The target is a secreted protein from Hyphomicrobiales, or possibly one domain of it. Its site is mostly helical, with nonpolar surfaces flanked by charged side chains and loops.

Target sequence: MANELRFKTAWDLFMACPAVAGDMIAPPTEQPSIEFCRALLAGRVPEEAITFCAYLLPERAAVWWAHECLTHLTDLLDSGDQELLALVQDWVSQPDSPHHGTEVSKAAAMPPTTPAAWIALAAGWRGAPSHLQSFPAAHAVNAGVLAGLARVALADRFSVLSAFVEMGIQMAEIEALRQSADAY

Starting binder, a 65-residue minibinder: MKKFKFRKIKTLEEAFELFSDALWFLMENYPEFTEEDKKAYRRAKRKLIKFLRGLSDDYDDDYYD

The predicted pose of the binder on its target:
């Protein structure tokens, strides 16, 4: 099993992505990134595990993760959000396609007001104005997933949060295996 | 220079709107936003987290430590 995540430890992530410190209260440790993520989930501010996943995943994978999270909430999303999710799925399948990039960028609301609008903004990030492109797209991914969680009834919210974090961990592990194969 | 205007909120929907507005302010003003703008974003996010847990937020509530 490959041990090389995108960021081996939480400390490596915080050093590579300094913006994350403005998005989290928890300080970095030298724990392996997955152990740190699970500790956030078990800690005082489990919502920060969502934030951590958004930064841990490469940009395309982070958008895919958020798409899968929102797909689990389909009954809580309006038809406009469901249409945006379909555009995001097309983009995830072919992120370098000028056609899909243009379509998702045109559909992204500015400013976003719904879960899928935030995720569509993240997917269309390369088509955004140049000053926005310098800002980490992970913020939009995080906002979209939290917006989805806000739609979940309080009694279920932690259970759904936990499932989303586990999906993010699984995707991070898949990405690590892909990187190990490429390095060969 | 434009500053982000923090406001009182009473519901989860209002908390998310405040969080979204604060984040959008940072994005729109990158890289010229100030440390005070970043603090406002962090404060808005902490309020959102309180509401996500079903906690009400009065104007004078403490930030998470």
């Amino acid at each position: 099993m490959a041990n090389e995540l995108r960021f081996k430890t939480a400390w490596d992530l915080f050093m590579a992505c300094p913006a994350v410190a403005g998005d989290m209260i928890a300080p970095p440790t030298e724990q392996p990134s997955i152990e740190f993520c699970r500790a956030l989930l078990a800690g005082r501010v489990p919502e920060e595990a969502i934030t951590f996943c958004a930064y841990l995943l490469p940009e395309r994978a982070a958008v895919w993760w958020a798409h899968e999270c929102l797909t689990h909430l389909t009954d809580l999303l309006d038809s406009g959000d469901q249409e945006l999710l379909a555009l995001v799925q097309d983009w995830v399948s072919q992120p370098d396609s000028p056609h899909h990039g243009t379509e998702v960028s045109k559909a992204a609301a500015m400013p976003p007001t719904t879960p899928a609008a935030w995720i569509a903004l993240a997917a269309g990030w390369r088509g955004a104005p140049s000053h926005l492109q310098s800002f980490p797209a992970a913020h939009a991914v995080n906002a979209g997933v939290l917006a989805g969680l806000a739609r979940v009834a309080l009694a279920d919210r932690f259970s759904v949060l936990s499932a989303f974090v586990e999906m993010g961990i699984q995707m991070a592990e898949i990405e690590a295996l892909r990187q190990s194969a490429d390095a060969y | 220079m434009k500053k982000f205007k923090f406001r009182k909120i009473k519901t989860l929907e209002e908390a998310f709107e405040l969080f979204s507005d604060a984040l959008w302010f940072l994005m729109e003003n990158y890289p010229e936003f100030t440390e005070e703008d970043k603090k406002a974003y962090r404060r808005a996010k902490r309020k959102l987290i309180k509401f996500l847990r079903g906690l009400s937020d009065d104007y004078d509530d403490d930030y998470y430590d």

All structures and binding effects here come from evaluating computer-generated interfaces, not from measurement. Each variant is built on and compared with the best design so far, called the reference, and its changes carry forward only if it takes that place. Changed positions always belong to the binder.

## T at 19, K at 54

Binder F19, in the first helix, rests on target A143, while loop residue G54 grazes target L154. Which is predicted to bind more strongly, the reference or a variant with F to T at position 19 and G to K at position 54?

The reference, by far. The variant has no reliable pose. Losing the ring may uncover a nonpolar patch, but the loss of a flexible glycine could also matter.

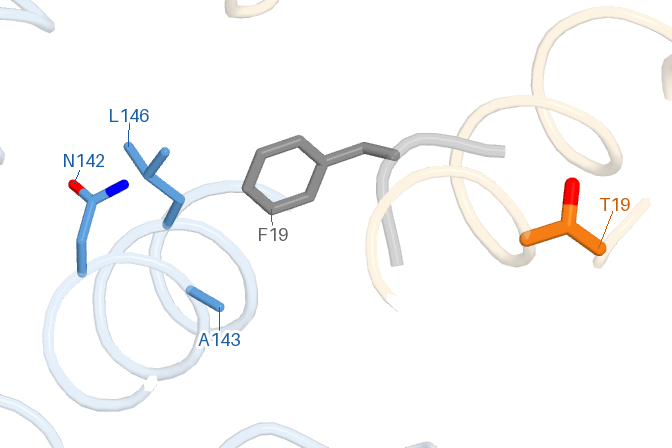
F to T at position 19, overlaid on the earlier pose near target N142, A143 and L146, with the old side chain gray, the new one orange and target residues blue. Each close-up shows one of several predicted models, with close polar atoms joined by dashes; some don't hold up in repeat predictions, and the text doesn't count them.

## M at 23

Binder L23, in the first helix, lies against target W118 and H139. For predicted binding, is L to M at position 23 an upgrade or a downgrade?

A large downgrade. M23 keeps both neighbors and adds target A143, so the contacts do not explain the result. Leucine's branched shape may simply fit better.

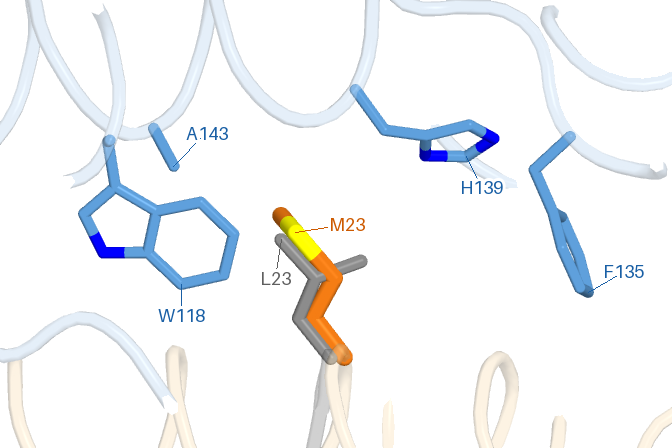
L to M at position 23, beside target W118, H139 and A143.

## V at 19, I at 64

Binder F19 covers target A143, and Y64, in the tail, brushes target I25. With F to V at position 19 and Y to I at position 64, is the variant a tighter or looser binder in the prediction?

Much looser, with no dependable placement. Like threonine, valine may be too short to replace the ring, although neither change at 19 is tested alone.

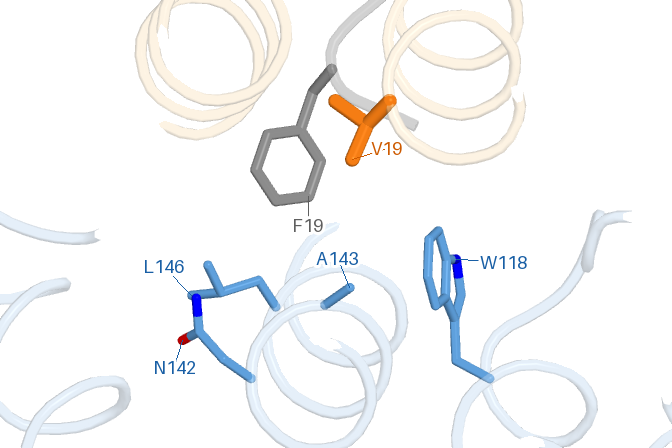
F to V at position 19, near target N142, A143 and L146.

## Y at 20

Binder S20, in the first helix, only just reaches target W118. Would S to Y at position 20 be expected to improve our hit?

No, it is a major setback. No convincing complex emerges, which suggests too little room for a large ring here.

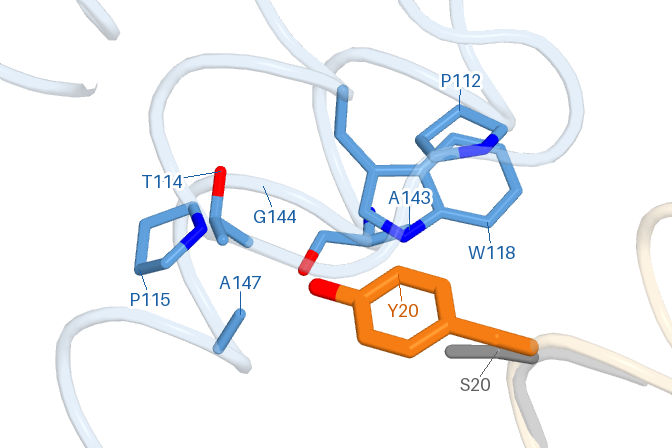
S to Y at position 20, overlaid on the earlier pose near target P112, W118 and A143.

## W at 52

Binder L52, in the second helix, touches target A150 and R157, and its backbone hydrogen-bonds to that arginine. Is W to replace it worth pursuing, making the change L to W at position 52?

No, predicted binding is far worse. The pose becomes uncertain, probably because the rigid double ring is too bulky for this spot.

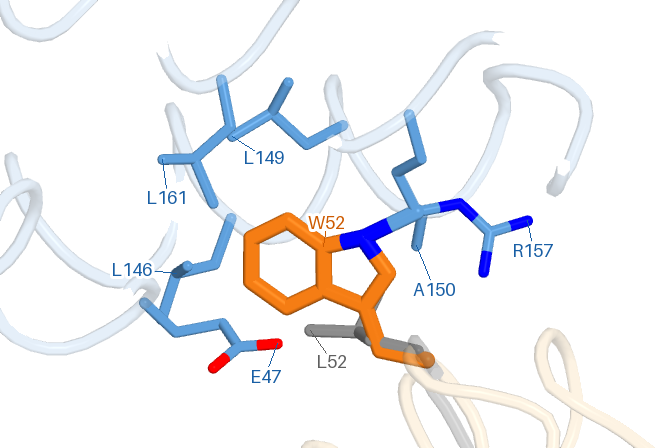
L to W at position 52, near target L149, A150 and R157.

## A at 42, Q at 52

In the second helix, binder R42 leans on target G22, and L52 on target A150 and R157. How does R to A at position 42 with L to Q at position 52 rank against the reference?

The reference is predicted to bind far more strongly. The variant finds no settled pose. A polar amide may suit the nonpolar surface poorly, but shortening R42 could contribute too.

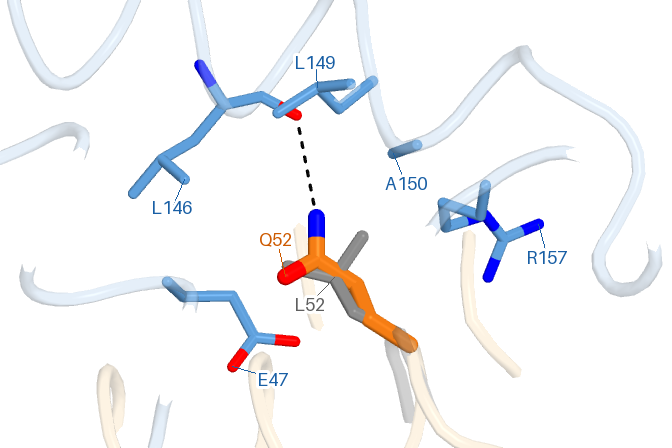
L to Q at position 52, near target L146, L149, A150 and R157.

## F at 12

Binder L12, early in the first helix, sits on target A150. Is L to F at position 12 a computed upgrade or downgrade?

A steep downgrade. The binder cannot be placed reliably, perhaps because a flat ring fits this alanine's surroundings less well than leucine does.

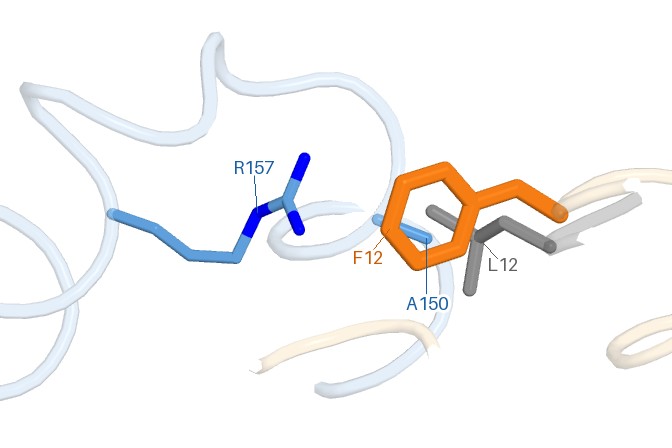
L to F at position 12, near target A150 and R157.

## A at 49

Binder I49, in the second helix, nestles against target V45 and E47. Does I to A at position 49 make modelled binding tighter or looser?

Much looser. A49 still touches E47 but no longer reaches V45, and new packing between binder K45 and target D23 does not compensate. The nonpolar contact with V45 probably matters.

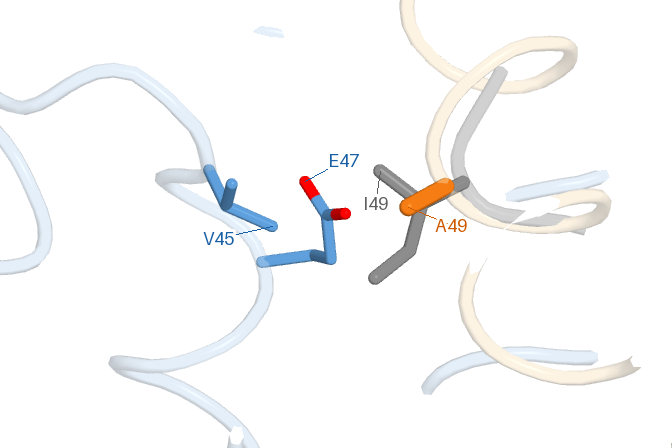
I to A at position 49, beside target V45 and E47.

## M at 52

Binder L52 meets target A150 and R157. Would swapping the reference for a variant with L to M at position 52 improve predicted binding?

Yes, and this variant becomes the reference. M52 keeps those contacts, including the backbone hydrogen bond, and also reaches target L149. Its slender, flexible chain probably extends the nonpolar packing without tryptophan's bulk.

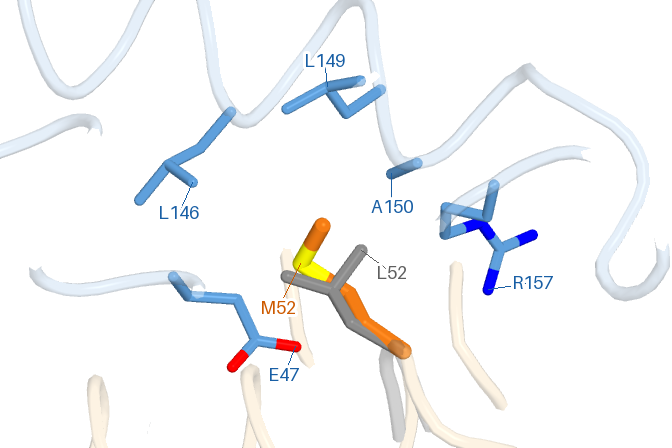
L to M at position 52, among target L149, A150 and R157.

## F at 23, F at 41

Binder L23 now contacts target W118, F135 and H139. Binder Y41, in the second helix, lies against target D23 and H139 and hydrogen-bonds to the aspartate. Is L to F at position 23 with Y to F at position 41 worth pursuing?

No, it is expected to bind far worse. No trustworthy pose appears. Crowding at 23 and loss of the bonding hydroxyl at 41 are both plausible causes.

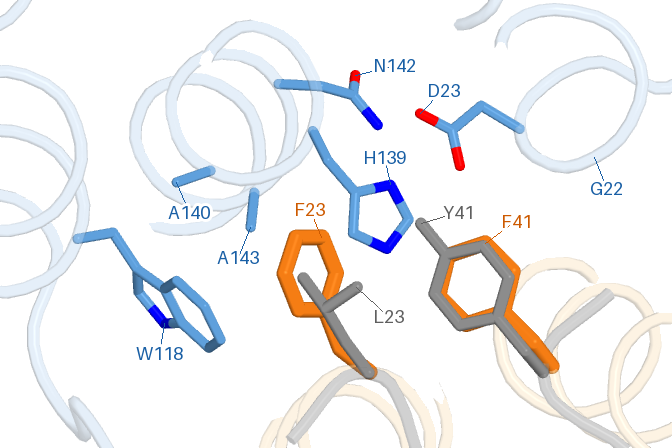
L to F at position 23 and Y to F at position 41, near target D23, W118 and H139.

## Y at 12, L at 45

Binder L12 touches target A150. Binder K45, in the second helix, forms a salt bridge with target D23 and hydrogen-bonds to its backbone and to target T51. Which should bind more strongly, the reference or a variant with L to Y at position 12 and K to L at position 45?

The reference, by a wide predicted margin. Y12 stays on A150, and binder Y63 gains target I25 and V45, but L45 merely rests against D23. Losing lysine's polar bonds is a likely cost, although the ring at 12 may share the blame.

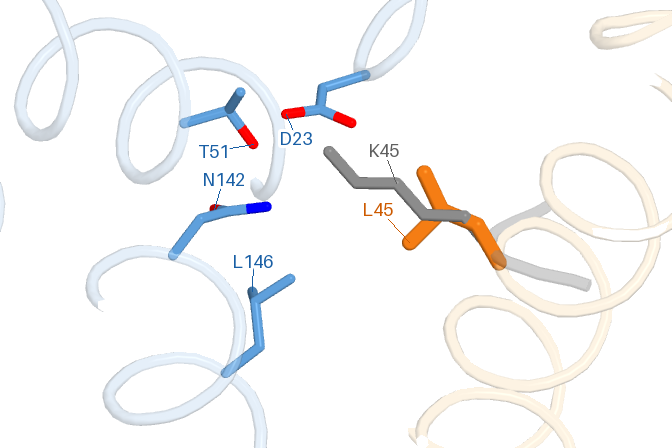
K to L at position 45, near target D23 and T51.

## F at 27, H at 53

Binder M27, in the first helix, contacts target W118, L121, W125 and F135. Binder R53, in the second, forms a salt bridge with target E47 and a hydrogen bond to the backbone of target R44. Is M to F at position 27 with R to H at position 53 an upgrade or a downgrade?

A predicted upgrade, and both changes join M52 in the reference. F27 sits among target W125, L132, F135 and H139, while H53 hydrogen-bonds to E47. Binder F16, W24 and M52 gain target L146, L121 and E47, respectively, though binder L23 leaves F135 and M52 leaves A150. A ring plausibly suits this aromatic cluster, but neither change can be credited alone.

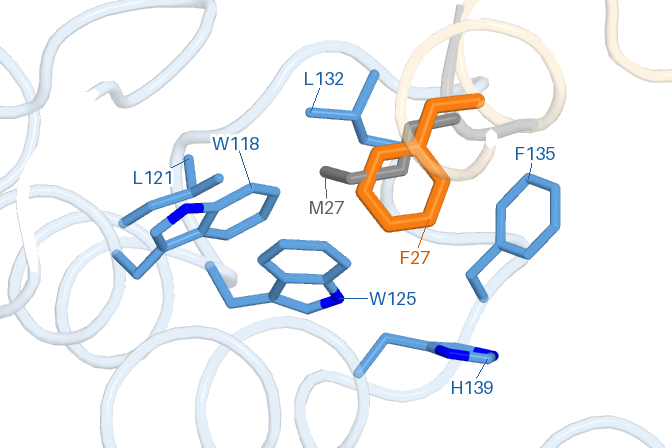
M to F at position 27, among target W125, L132, F135 and H139.

## L at 27

Binder F27 contacts target W125, L132, F135 and H139. With F to L at position 27, is the variant predicted to be tighter or looser?

Looser. L27 trades H139 for target W118 and makes a backbone hydrogen bond to target H131, while binder S20 bonds to W118. However, binder F16, W24 and L26 lose target L146, L121 and F135, respectively. Leucine may seat the helix less favorably.

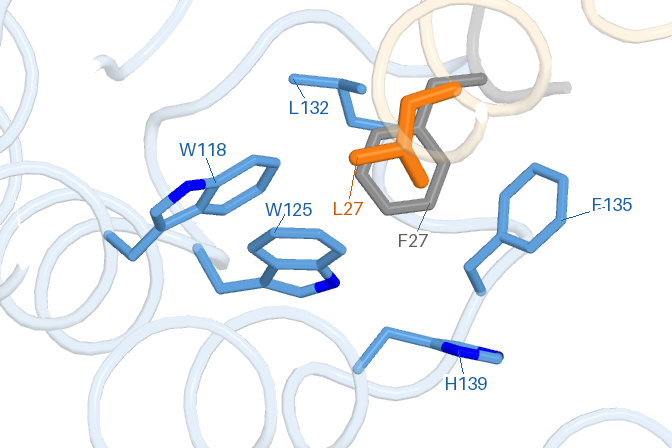
F to L at position 27, near target W118, W125, L132 and F135.

## I at 27, S at 52

Binder F27 occupies the target's aromatic cluster, and M52 lies against target E47, L149 and R157. Would F to I at position 27 with M to S at position 52 improve our hit?

No, it is a predicted setback. I27 also exchanges target H139 for W118, and S52 retains only the backbone bond to R157. Lost packing at 52 may contribute, but the effects cannot be separated.

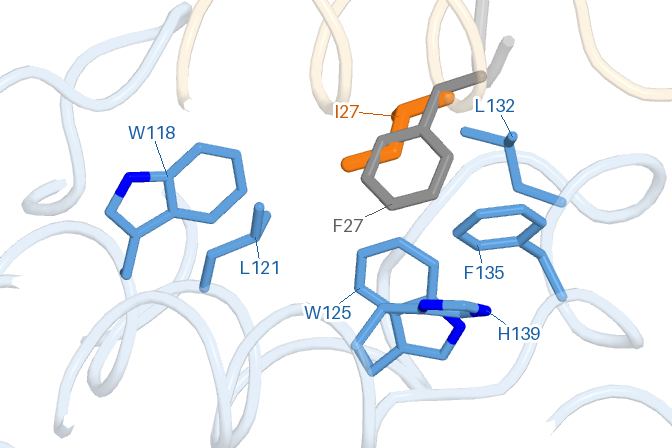
F to I at position 27, near target W118, W125, L132 and F135.

## V at 27, N at 28

Binder F27 touches target W125, L132, F135 and H139, and neighboring E28 hydrogen-bonds to target H131. Is F to V at position 27 with E to N at position 28 worth pursuing?

Not for binding, which is predicted to be about unchanged, so the reference stays. V27 keeps only W125 and F135, and N28 has no lasting contact. New hydrogen bonds, from binder S20 to target W118 and from binder Y30 to target S134 and the H131 backbone, may compensate. Size alone does not seem to govern position 27.

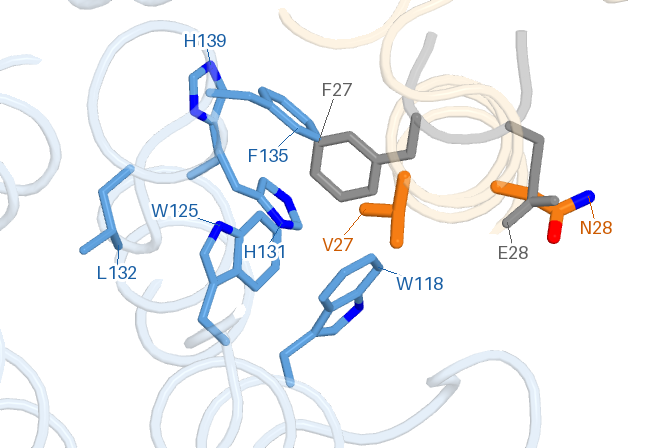
F to V at position 27 and E to N at position 28, near target W125, H131 and F135.

## Y at 27, P at 51

Binder F27 sits in the aromatic cluster, while F51, in the second helix, skims target R157. How does F to Y at position 27 with F to P at position 51 rank against the reference?

The reference is far stronger in the prediction. The variant lacks a credible pose. Proline may disrupt the helix, so tyrosine's hydroxyl is not necessarily responsible.

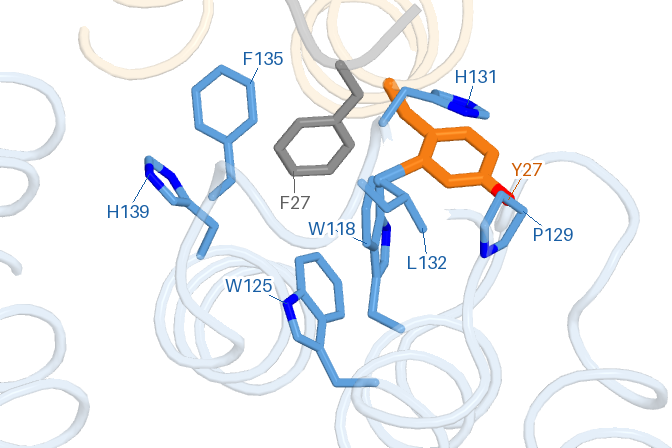
F to Y at position 27, near target W125, H131, L132 and F135.

## A at 26, S at 61

Binder L26, in the first helix, touches target F135, and D61, in the tail, forms a salt bridge with target R44. Is L to A at position 26 with D to S at position 61 an expected upgrade or downgrade?

A large downgrade. A26 still meets F135, but S61 has no stable partner, and binder F16 and Y30 lose their packing against target L146 and S134. Thinner nonpolar cover and the missing charge could both matter.

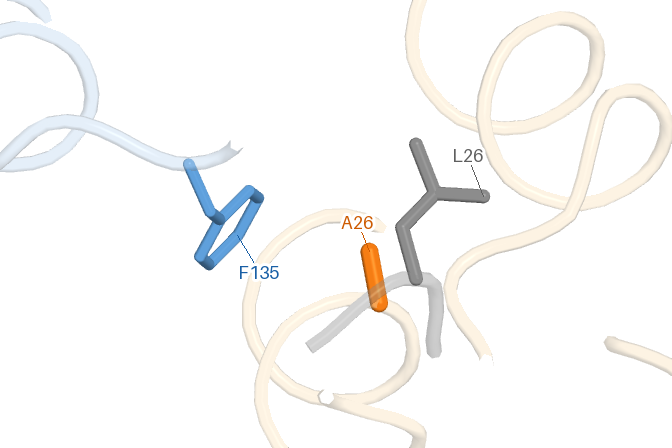
L to A at position 26, beside target F135.

## What does this target want from a binder?

The best design carries M to F at position 27, L to M at position 52 and R to H at position 53. It is predicted to bind far better than the start, with a confidently modelled interface.

Final sequence: MKKFKFRKIKTLEEAFELFSDALWFLFENYPEFTEEDKKAYRRAKRKLIKFMHGLSDDYDDDYYD

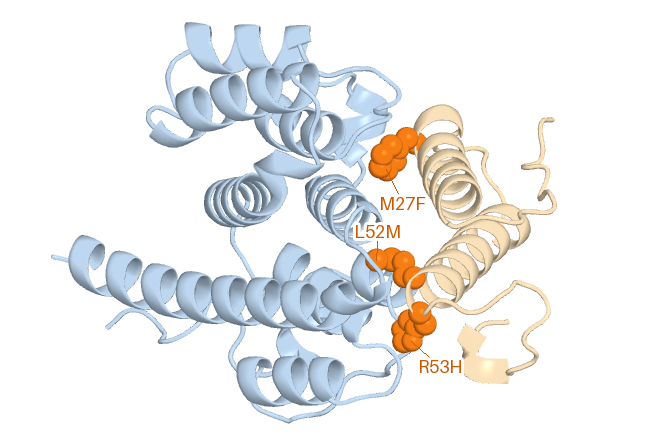
The final complex, with the target pale blue, the binder pale orange and side chains that differ from the start as orange spheres.

The predictions favor a closely fitted nonpolar first helix. Binder L12, F16 and F19 cover target A150, A147 and A143, while L23 meets target W118 and H139, and W24 meets the target's M110 to P112 loop. Binder L26, F27, Y30 and F33 surround target F135. At 27, F beats L, although V paired with N28 does about as well.

On the second helix, they favor a branched nonpolar I49 against target V45 and a flexible M52 against target L149. Polar partners complete the interface: binder Y41 and K45 for target D23, H53 for target E47, and tail residue D61 for target R44.

They argue against F at 12, Y at 20, M at 23, A at 49 and W at 52. Paired changes suggest, less firmly, avoiding small residues at 19 and 26, polar ones at 52, proline at 51, and the loss of polar groups at 41, 45 or 61.